The target is a dinitrogenase iron-molybdenum cofactor biosynthesis domain-containing protein from Desulfurococcaceae.

Target sequence: MRVALPVAESRGVLYLIPHFGRAGKFAVVEVSDGWRVVEVFDNPGLRLEGRGRAEAIAEALSAREVSTVIVYEVGPGAFSHLKARGFRILGFKEKPKAPVKLETVLEEFEKGGLVELEQPNEEEHG

Starting minibinder, 79 residues: SYAELLRVMRDQVEEHERRPDAPGAVGSVEAIFRHFFRVKREAYREGEATPEVRALLREVEPRLRRLLARVREIDRRRQ

Predicted structure:
């Protein structure tokens, strides 16, 4: 199966970053008897606003055969749009400190430690 | 550690500094800005503002403020 995550790269390592719609890049990961990064691509919605941004992201993910996303957090607009298009949205029970190494995120996914979000979980800190 | 998080954010800032005219740079840099200040607040709240963390904050904050101003100016000129 294919999953996608909003990422940043630092010294050859990919990290899950907190913001979904405003992420610079997404990673597509193939998960089967292990995982591998298939593609990292620029967020086509980044120059768009609101619903147009969420729609552009969802279209790009669907074109890459992705219907599951793993997020650190997601806002109400993106959450609603992705759910309306049939996406599964996975997150953490308890948020670790972000950014989170992609390897750590995918290890949690493989052992069943992530949860499907039933509502947006983007919160203002401090 | 907060130092590792800030080094990742510094690399994001450096990437945008190389391409401040990239499509959508304003939105991405604004998101990095919000994330940076969340990390800063959390580090102090948790008592984790070590000397290394403080040095990274002092380096990255002014770079990020300048970058944000630059990407916004480029965006305004396009409109």
């Amino acid at each position: 199966m294919r999953v996608a995550l909003p990422v940043a790269e630092s010294r050859g390592v990919l990290y899950l970053i907190p913001h979904f719609g405003r992420a610079g890049k997404f990673a597509v990961v193939e998960v089967s008897d292990g995982w591998r990064v298939v593609e990292v691509f620029d967020n086509p919605g980044l120059r768009l606003e609101g619903r147009g941004r969420a729609e552009a992201i969802a279209e790009a993910l669907s074109a890459r055969e992705v219907s599951t996303v793993i997020v650190y957090e997601v806002g109400p607009g993106a959450f609603s749009h992705l759910k309306a298009r049939g996406f599964r949205i996975l997150g953490f029970k308890e948020k670790p400190k972000a950014p989170v190494k992609l390897e750590t995120v995918l290890e949690e996914f493989e052992k069943g430690g992530l949860v499907e979000l039933e509502q947006p979980n983007e919160e203002e800190h401090g | 550690s907060y130092a590792e998080l800030l080094r990742v954010m510094r690399d994001q800032v450096e990437e945008h500094e190389r391409r401040p005219d990239a499509p959508g740079a304003v939105g991405s840099v604004e998101a990095i800005f919000r994330h940076f200040f969340r990390v800063k607040r959390e580090a102090y709240r948790e008592g984790e503002a070590t000397p290394e963390v403080r040095a990274l904050l002092r380096e990255v904050e002014p770079r990020l403020r300048r970058l944000l101003a630059r990407v916004r100016e480029i965006d305004r000129r396009r409109q």

The site consists mostly of loops, with a few strand residues. The binder's first helix lies along target Ser10, Tyr15 and the loop from Lys97 to Lys101, while its second faces target Pro18, His19, Arg22 and Glu73. All structures and binding outcomes here are computed predictions, not measurements. Each variant is made from the incumbent, the best design so far, and compared with it.

## Variant 1: S28E

Binder Ser28, in the second helix, rests against target Leu46. True or false: S28E would cost the binder some of its predicted binding.

Result: True, predicted binding drops, and the starting design stays. Glu28 contacts target Ile17 and hydrogen-bonds to the Gly24 backbone, but the binder shifts, and its Asp11 loses a hydrogen bond to target Ser10. Such losses along the first helix may outweigh the gains.

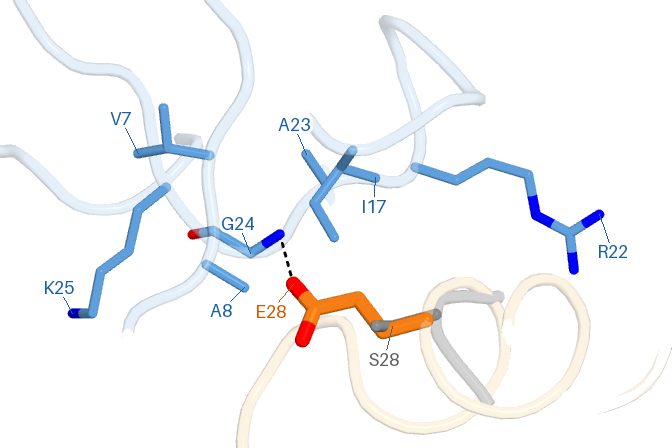
S28E near target Ile17 and Gly24, with the old binder laid onto the new pose, the old side chain gray, the new one orange and target residues blue. Only one of the repeated predictions is pictured each time, with dashes for its possible hydrogen bonds; a bond that most other predictions lack is treated as absent in the text.

## Variant 2: L5V and E15D

In the first helix, binder Leu5 touches target Ala98 and Pro99, and binder Glu15 forms a salt bridge with target Lys25. Is the L5V/E15D variant worth synthesizing if the goal is tighter binding?

Result: Probably not; predicted binding looks unchanged, and neither swap is kept. Val5 retains both contacts, while the shorter Asp15 loses the salt bridge, suggesting that this pairing matters little.

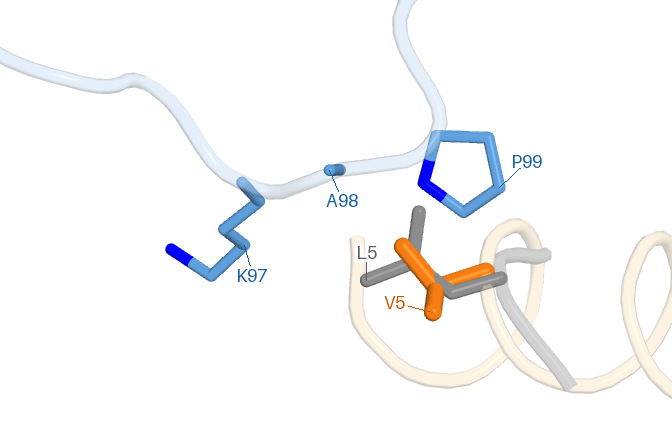
L5V beside target Lys97, Ala98 and Pro99.

## Variant 3: R38F

Binder Arg38, in the second helix, forms a salt bridge with target Glu73. Does R38F leave the target bound more firmly in the model than the incumbent does?

Result: No, far less firmly by prediction, and the swap is dropped. The variant cannot be placed reliably on the target. Phenylalanine has no charge to offer the glutamate, which is a plausible cause.

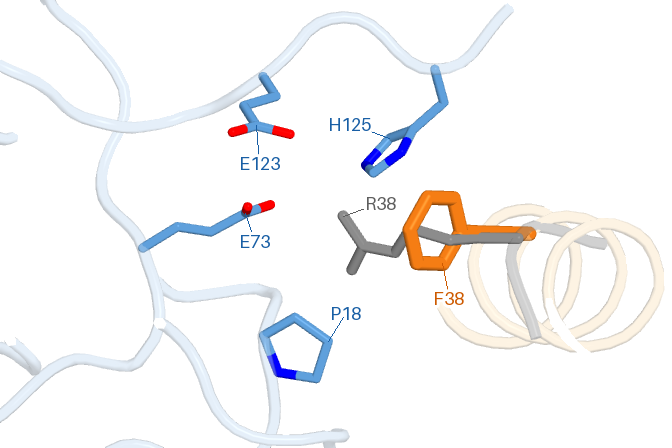
R38F with target Pro18, Glu73, Glu123 and His125.

## Variant 4: L5V

Binder Leu5 sits against target Ala98 and Pro99. How does L5V alone stack up against the incumbent on predicted binding?

Result: Roughly level, so the incumbent stays. Valine covers the same two residues, and binder Glu48 gains a salt bridge with target Lys97. A smaller hydrophobic side chain seems sufficient here.

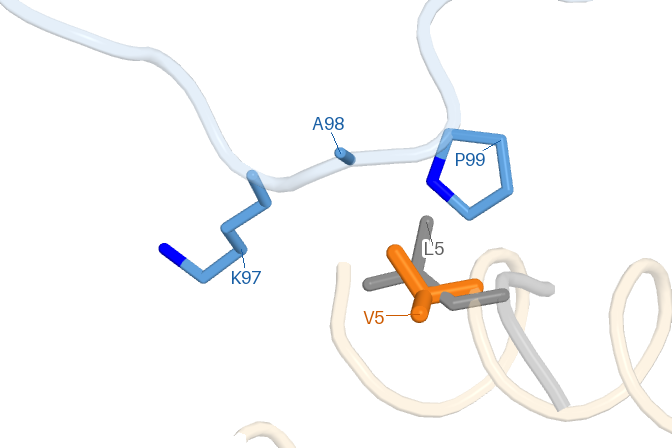
L5V next to target Lys97, Ala98 and Pro99.

## Variant 5: R34Y

Binder Arg34, in the second helix, lies near another positive charge, target Arg22. Does R34Y improve or worsen predicted binding?

Result: It worsens it greatly and is discarded. No dependable bound arrangement emerges. Removing a repulsion might have been expected to help, so the contacts do not explain this loss.

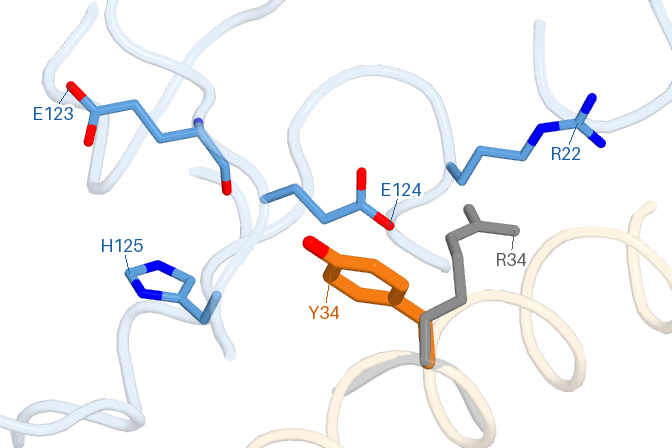
R34Y near target Arg22 and Glu123, with the variant laid onto the earlier design's pose.

## Variant 6: V26A

Binder Val26, in the second helix, has no lasting contact with the target. Where does V26A land relative to the incumbent?

Result: Above it in predicted binding, making this the new incumbent. Ala26 makes no regular contact either, but binder Arg34 no longer sits close to target Arg22. The benefit may be indirect, perhaps through how the helix settles.

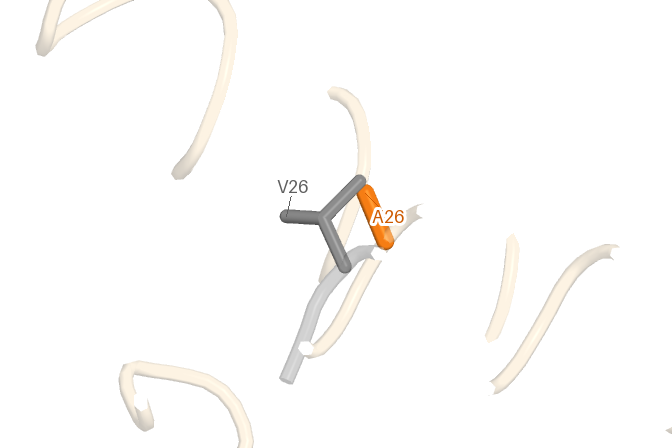
V26A, with no target residue near enough to draw.

## Variant 7: P23T and R38K

Binder Pro23, in a loop, grazes target Leu46 and Arg47. Binder Arg38 now pairs with both target Glu73 and Glu123. True or false: P23T with R38K would cost the binder some predicted binding.

Result: True, and the predicted loss is large, so neither is kept. Thr23 leans on target Arg47, while Lys38 pairs only with Glu123. Arginine's broad charged head may be better at spanning two glutamates, though losing the rigid proline could also contribute.

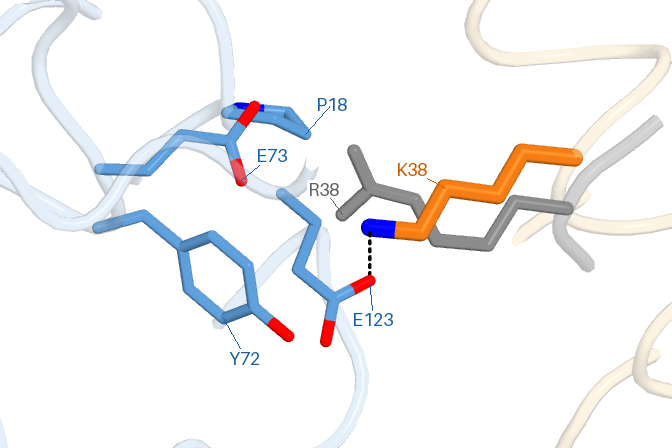
R38K among target Pro18, Tyr72, Glu73 and Glu123.

## Variant 8: S28P and A31S

Binder Ser28 touches target Leu46 and hydrogen-bonds to the Arg22 backbone. A helical turn later, binder Ala31 rests on target His19. Is the S28P/A31S variant worth synthesizing for tighter binding?

Result: No, it is predicted to bind far worse, and the incumbent holds. Both new residues touch target His19, but the hydrogen bond to Arg22 disappears, as does the one from binder His35 to target Ala98. Proline cannot donate a hydrogen bond and may distort the helix, although neither swap is tested alone.

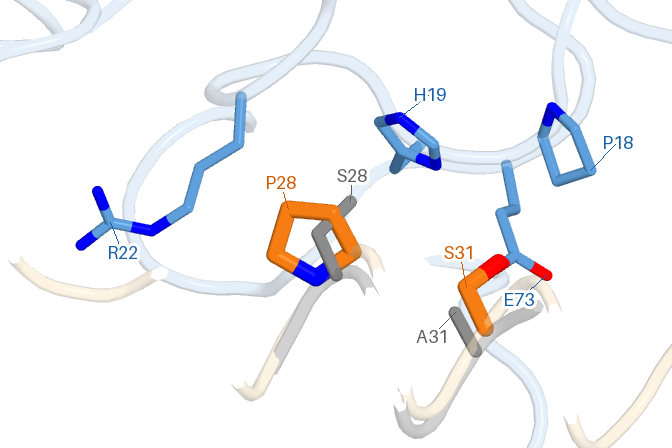
S28P and A31S near target His19 and Arg22, with the old binder laid onto the new pose.

## Variant 9: L5V and H16Y

Binder Leu5 contacts target Ala98 and Pro99, while His16, further along the same helix, makes no consistent contact. Do L5V and H16Y leave the target bound more firmly in the model than the incumbent does?

Result: Yes, more firmly by prediction, and both are carried forward. Val5 adds a contact with target Lys97, and Tyr16 brushes target Gly24. Binder Glu48 gains a salt bridge with Lys97, while binder Glu15 loses its bridge to target Lys25. L5V alone is neutral in the starting design, which hints at a role for Tyr16 or the combination, but does not settle the credit.

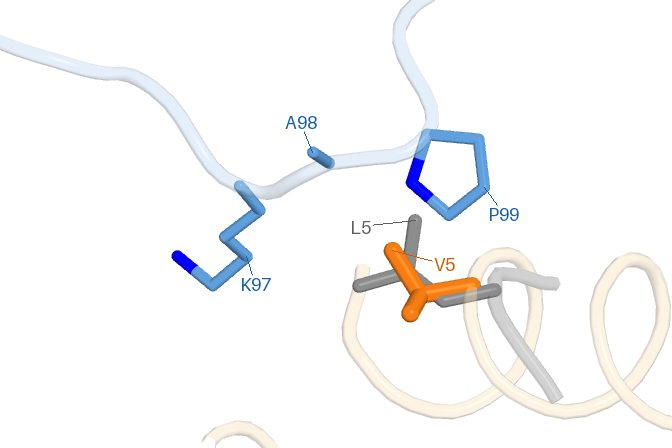
L5V against target Lys97, Ala98 and Pro99.

## Variant 10: S28E

In this incumbent, binder Ser28 hydrogen-bonds to the target Arg22 backbone and no longer rests on Leu46. How does S28E stack up on predicted binding?

Result: Ahead of the incumbent, which it replaces. Glu28 hydrogen-bonds to target His19 and the Gly24 backbone, and lies against His19 and Ala23. Its longer side chain seems to bring a carboxylate within reach of the loop's donors. The same swap shifts the binder and loses ground in variant 1, so its value apparently depends on the swaps adopted since.

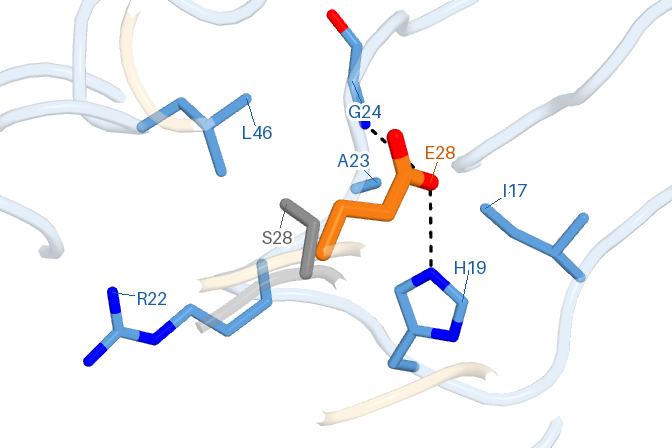
S28E with target His19, Arg22, Ala23 and Gly24.

## Variant 11: V5W and E46D

Binder Val5 touches target Lys97, Ala98 and Pro99, and binder Glu46, in the second helix, just reaches Lys97. Do V5W and E46D together improve or worsen predicted binding?

Result: Neither; they look neutral and are not kept. Trp5 extends to target Pro18 and Tyr72 and hydrogen-bonds to the Lys97 backbone, while Asp46 stays marginal. However, binder Glu4 loses its links to target Tyr15 and Lys101, so gains and losses may cancel.

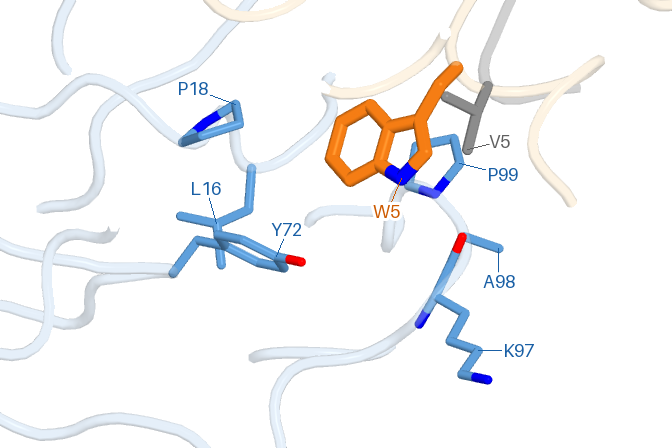
V5W amid target Pro18, Tyr72, Lys97, Ala98 and Pro99.

## Variant 12: V39I

Binder Val39, in the second helix, makes glancing contact with target Ala98. Where does V39I land relative to the incumbent?

Result: On par in predicted binding, so valine stays. Ile39 also only skims Ala98, and its extra carbon probably buries little. Binder Glu48 loses its salt bridge with target Lys97 at no evident cost.

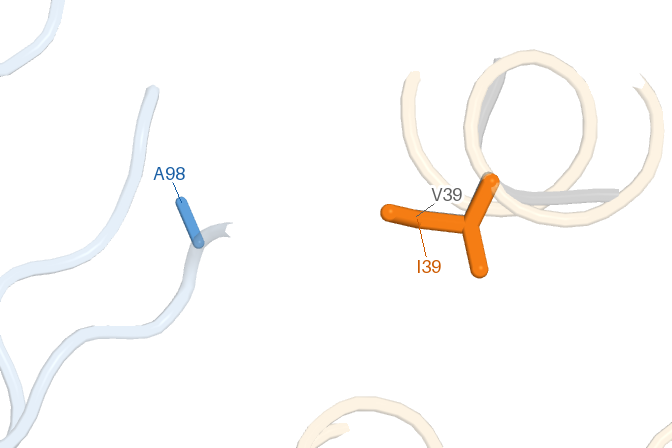
V39I beside target Ala98.

## Variant 13: I32F and H35A

In the second helix, binder Ile32 lightly touches target His19, while binder His35 rests on target Pro18 and hydrogen-bonds to the Ala98 backbone. True or false: I32F with H35A would cost the binder some predicted binding.

Result: True, predicted binding falls sharply, and the pair is rejected. The modelled placement is too uncertain to show new contacts. Alanine lacks histidine's ring and its hydrogen bond, and phenylalanine may crowd the interface; either could be responsible.

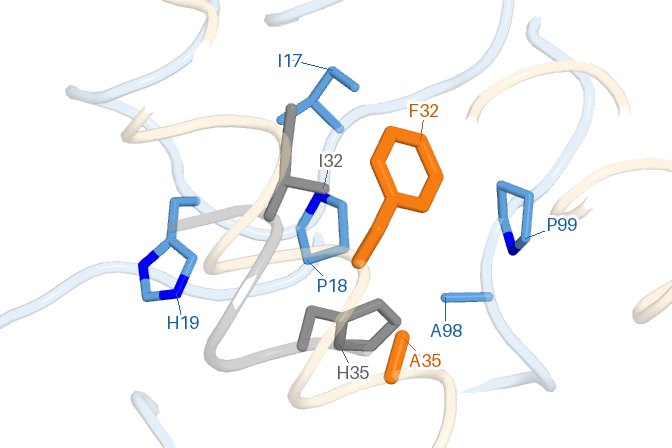
H35A and I32F near target Pro18, His19 and Ala98.

## Variant 14: E48D

Binder Glu48, in a loop, forms a salt bridge with target Lys97. Is the E48D variant worth synthesizing if the goal is tighter binding?

Result: Probably not; predicted binding is about the same, and the incumbent remains. The shorter Asp48 keeps no regular hold on the target. As in variant 12, this salt bridge appears dispensable.

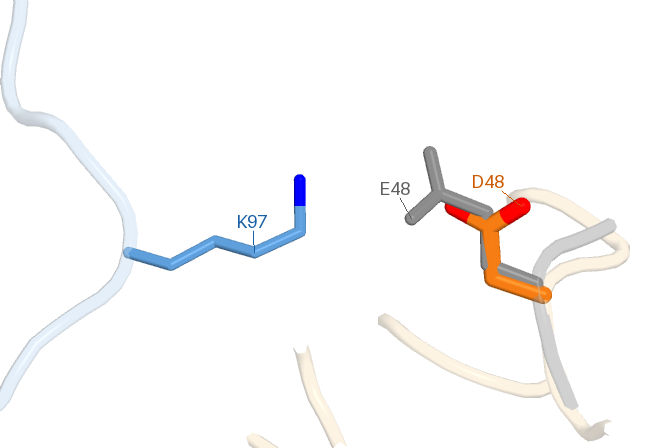
E48D with target Lys97.

## Variant 15: E28L and R34E

Binder Glu28 hydrogen-bonds to target His19 and Gly24, while binder Arg34 only grazes target Glu122, Glu123 and Gly126. Do E28L and R34E leave the target bound more firmly in the model than the incumbent does?

Result: No, the predicted hold is far weaker, and both are dropped. Leu28 touches target Leu46 but cannot make either hydrogen bond. Glu34 gains a salt bridge with target Arg22 and contacts His125. The lost hydrogen bonds are a plausible cause, but R34Y also fares badly, so removing Arg34 may matter too.

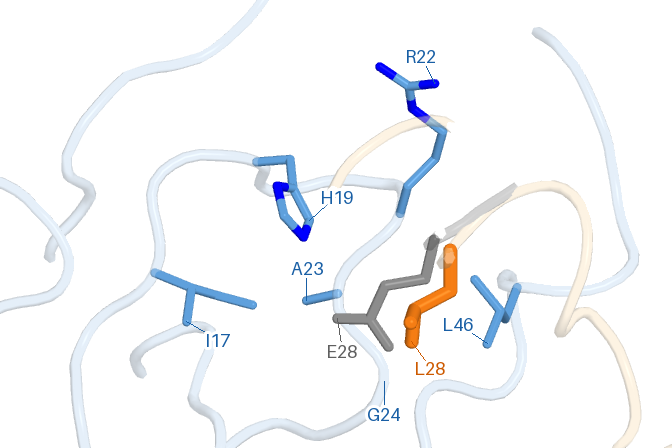
E28L near target His19, Gly24 and Leu46.

## Variant 16: R7K and H35F

Binder Arg7, in the first helix, brushes target Ser10. Binder His35 links target Pro18 and the Ala98 backbone. How does the R7K/H35F variant stack up against the incumbent on predicted binding?

Result: Far behind it, so neither swap is kept. Lys7 has no stable contact, while Phe35 touches target Pro18, Tyr72 and Lys97 through Pro99 but cannot form histidine's hydrogen bond. The binder shifts, and its Glu4 loses target Tyr15 and Lys101. The histidine's bond may help position the binder, though the two swaps are not separated.

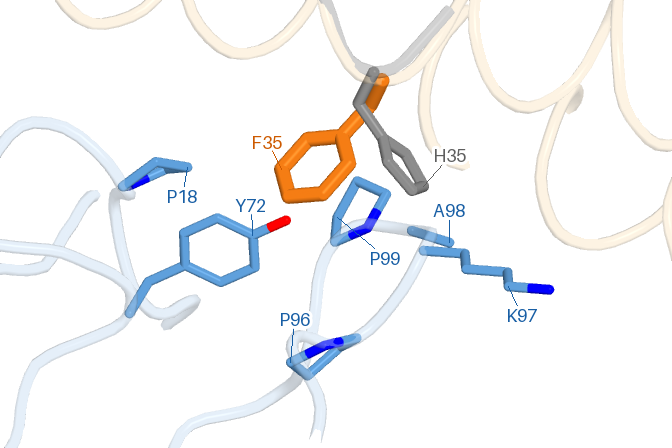
H35F near target Pro18, Tyr72 and Ala98, with the old binder laid onto the new pose.

## What the target wants

The best design is variant 10, which carries L5V, H16Y, V26A and S28E. It has a confidently modelled interface and is predicted to bind far better than the start.

Final sequence: SYAEVLRVMRDQVEEYERRPDAPGAAGEVEAIFRHFFRVKREAYREGEATPEVRALLREVEPRLRRLLARVREIDRRRQ

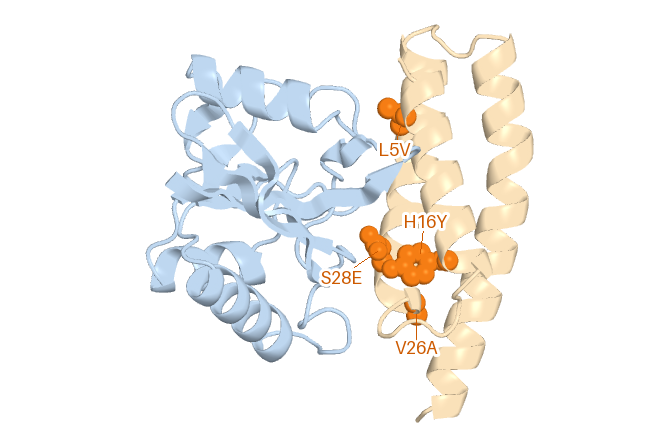
The whole final complex, with the target pale blue, the binder pale orange and side chains that differ from the start as orange spheres.

On the binder's second helix, the predictions favor arginine at 38 to pair with target Glu73 and Glu123, and histidine at 35 to sit on target Pro18 and bond to the Ala98 backbone. They favor glutamate at 28 for target His19 and Gly24, in a binder that already has Val5, Tyr16 and Ala26. On the first helix, they favor keeping Glu4 linked to target Tyr15 and Lys101, with hydrophobic side chains at 5 and 8 against target Pro99. Position 5 accepts several sizes, and the salt bridges from binder positions 15 and 48 seem optional.

The predictions argue against replacing binder Arg34 or Arg38. With less certainty, because the evidence comes from paired swaps, they also disfavor replacing His35 or putting proline or leucine at 28. Overall, they favor well-placed polar contacts on the second helix over added hydrophobic bulk.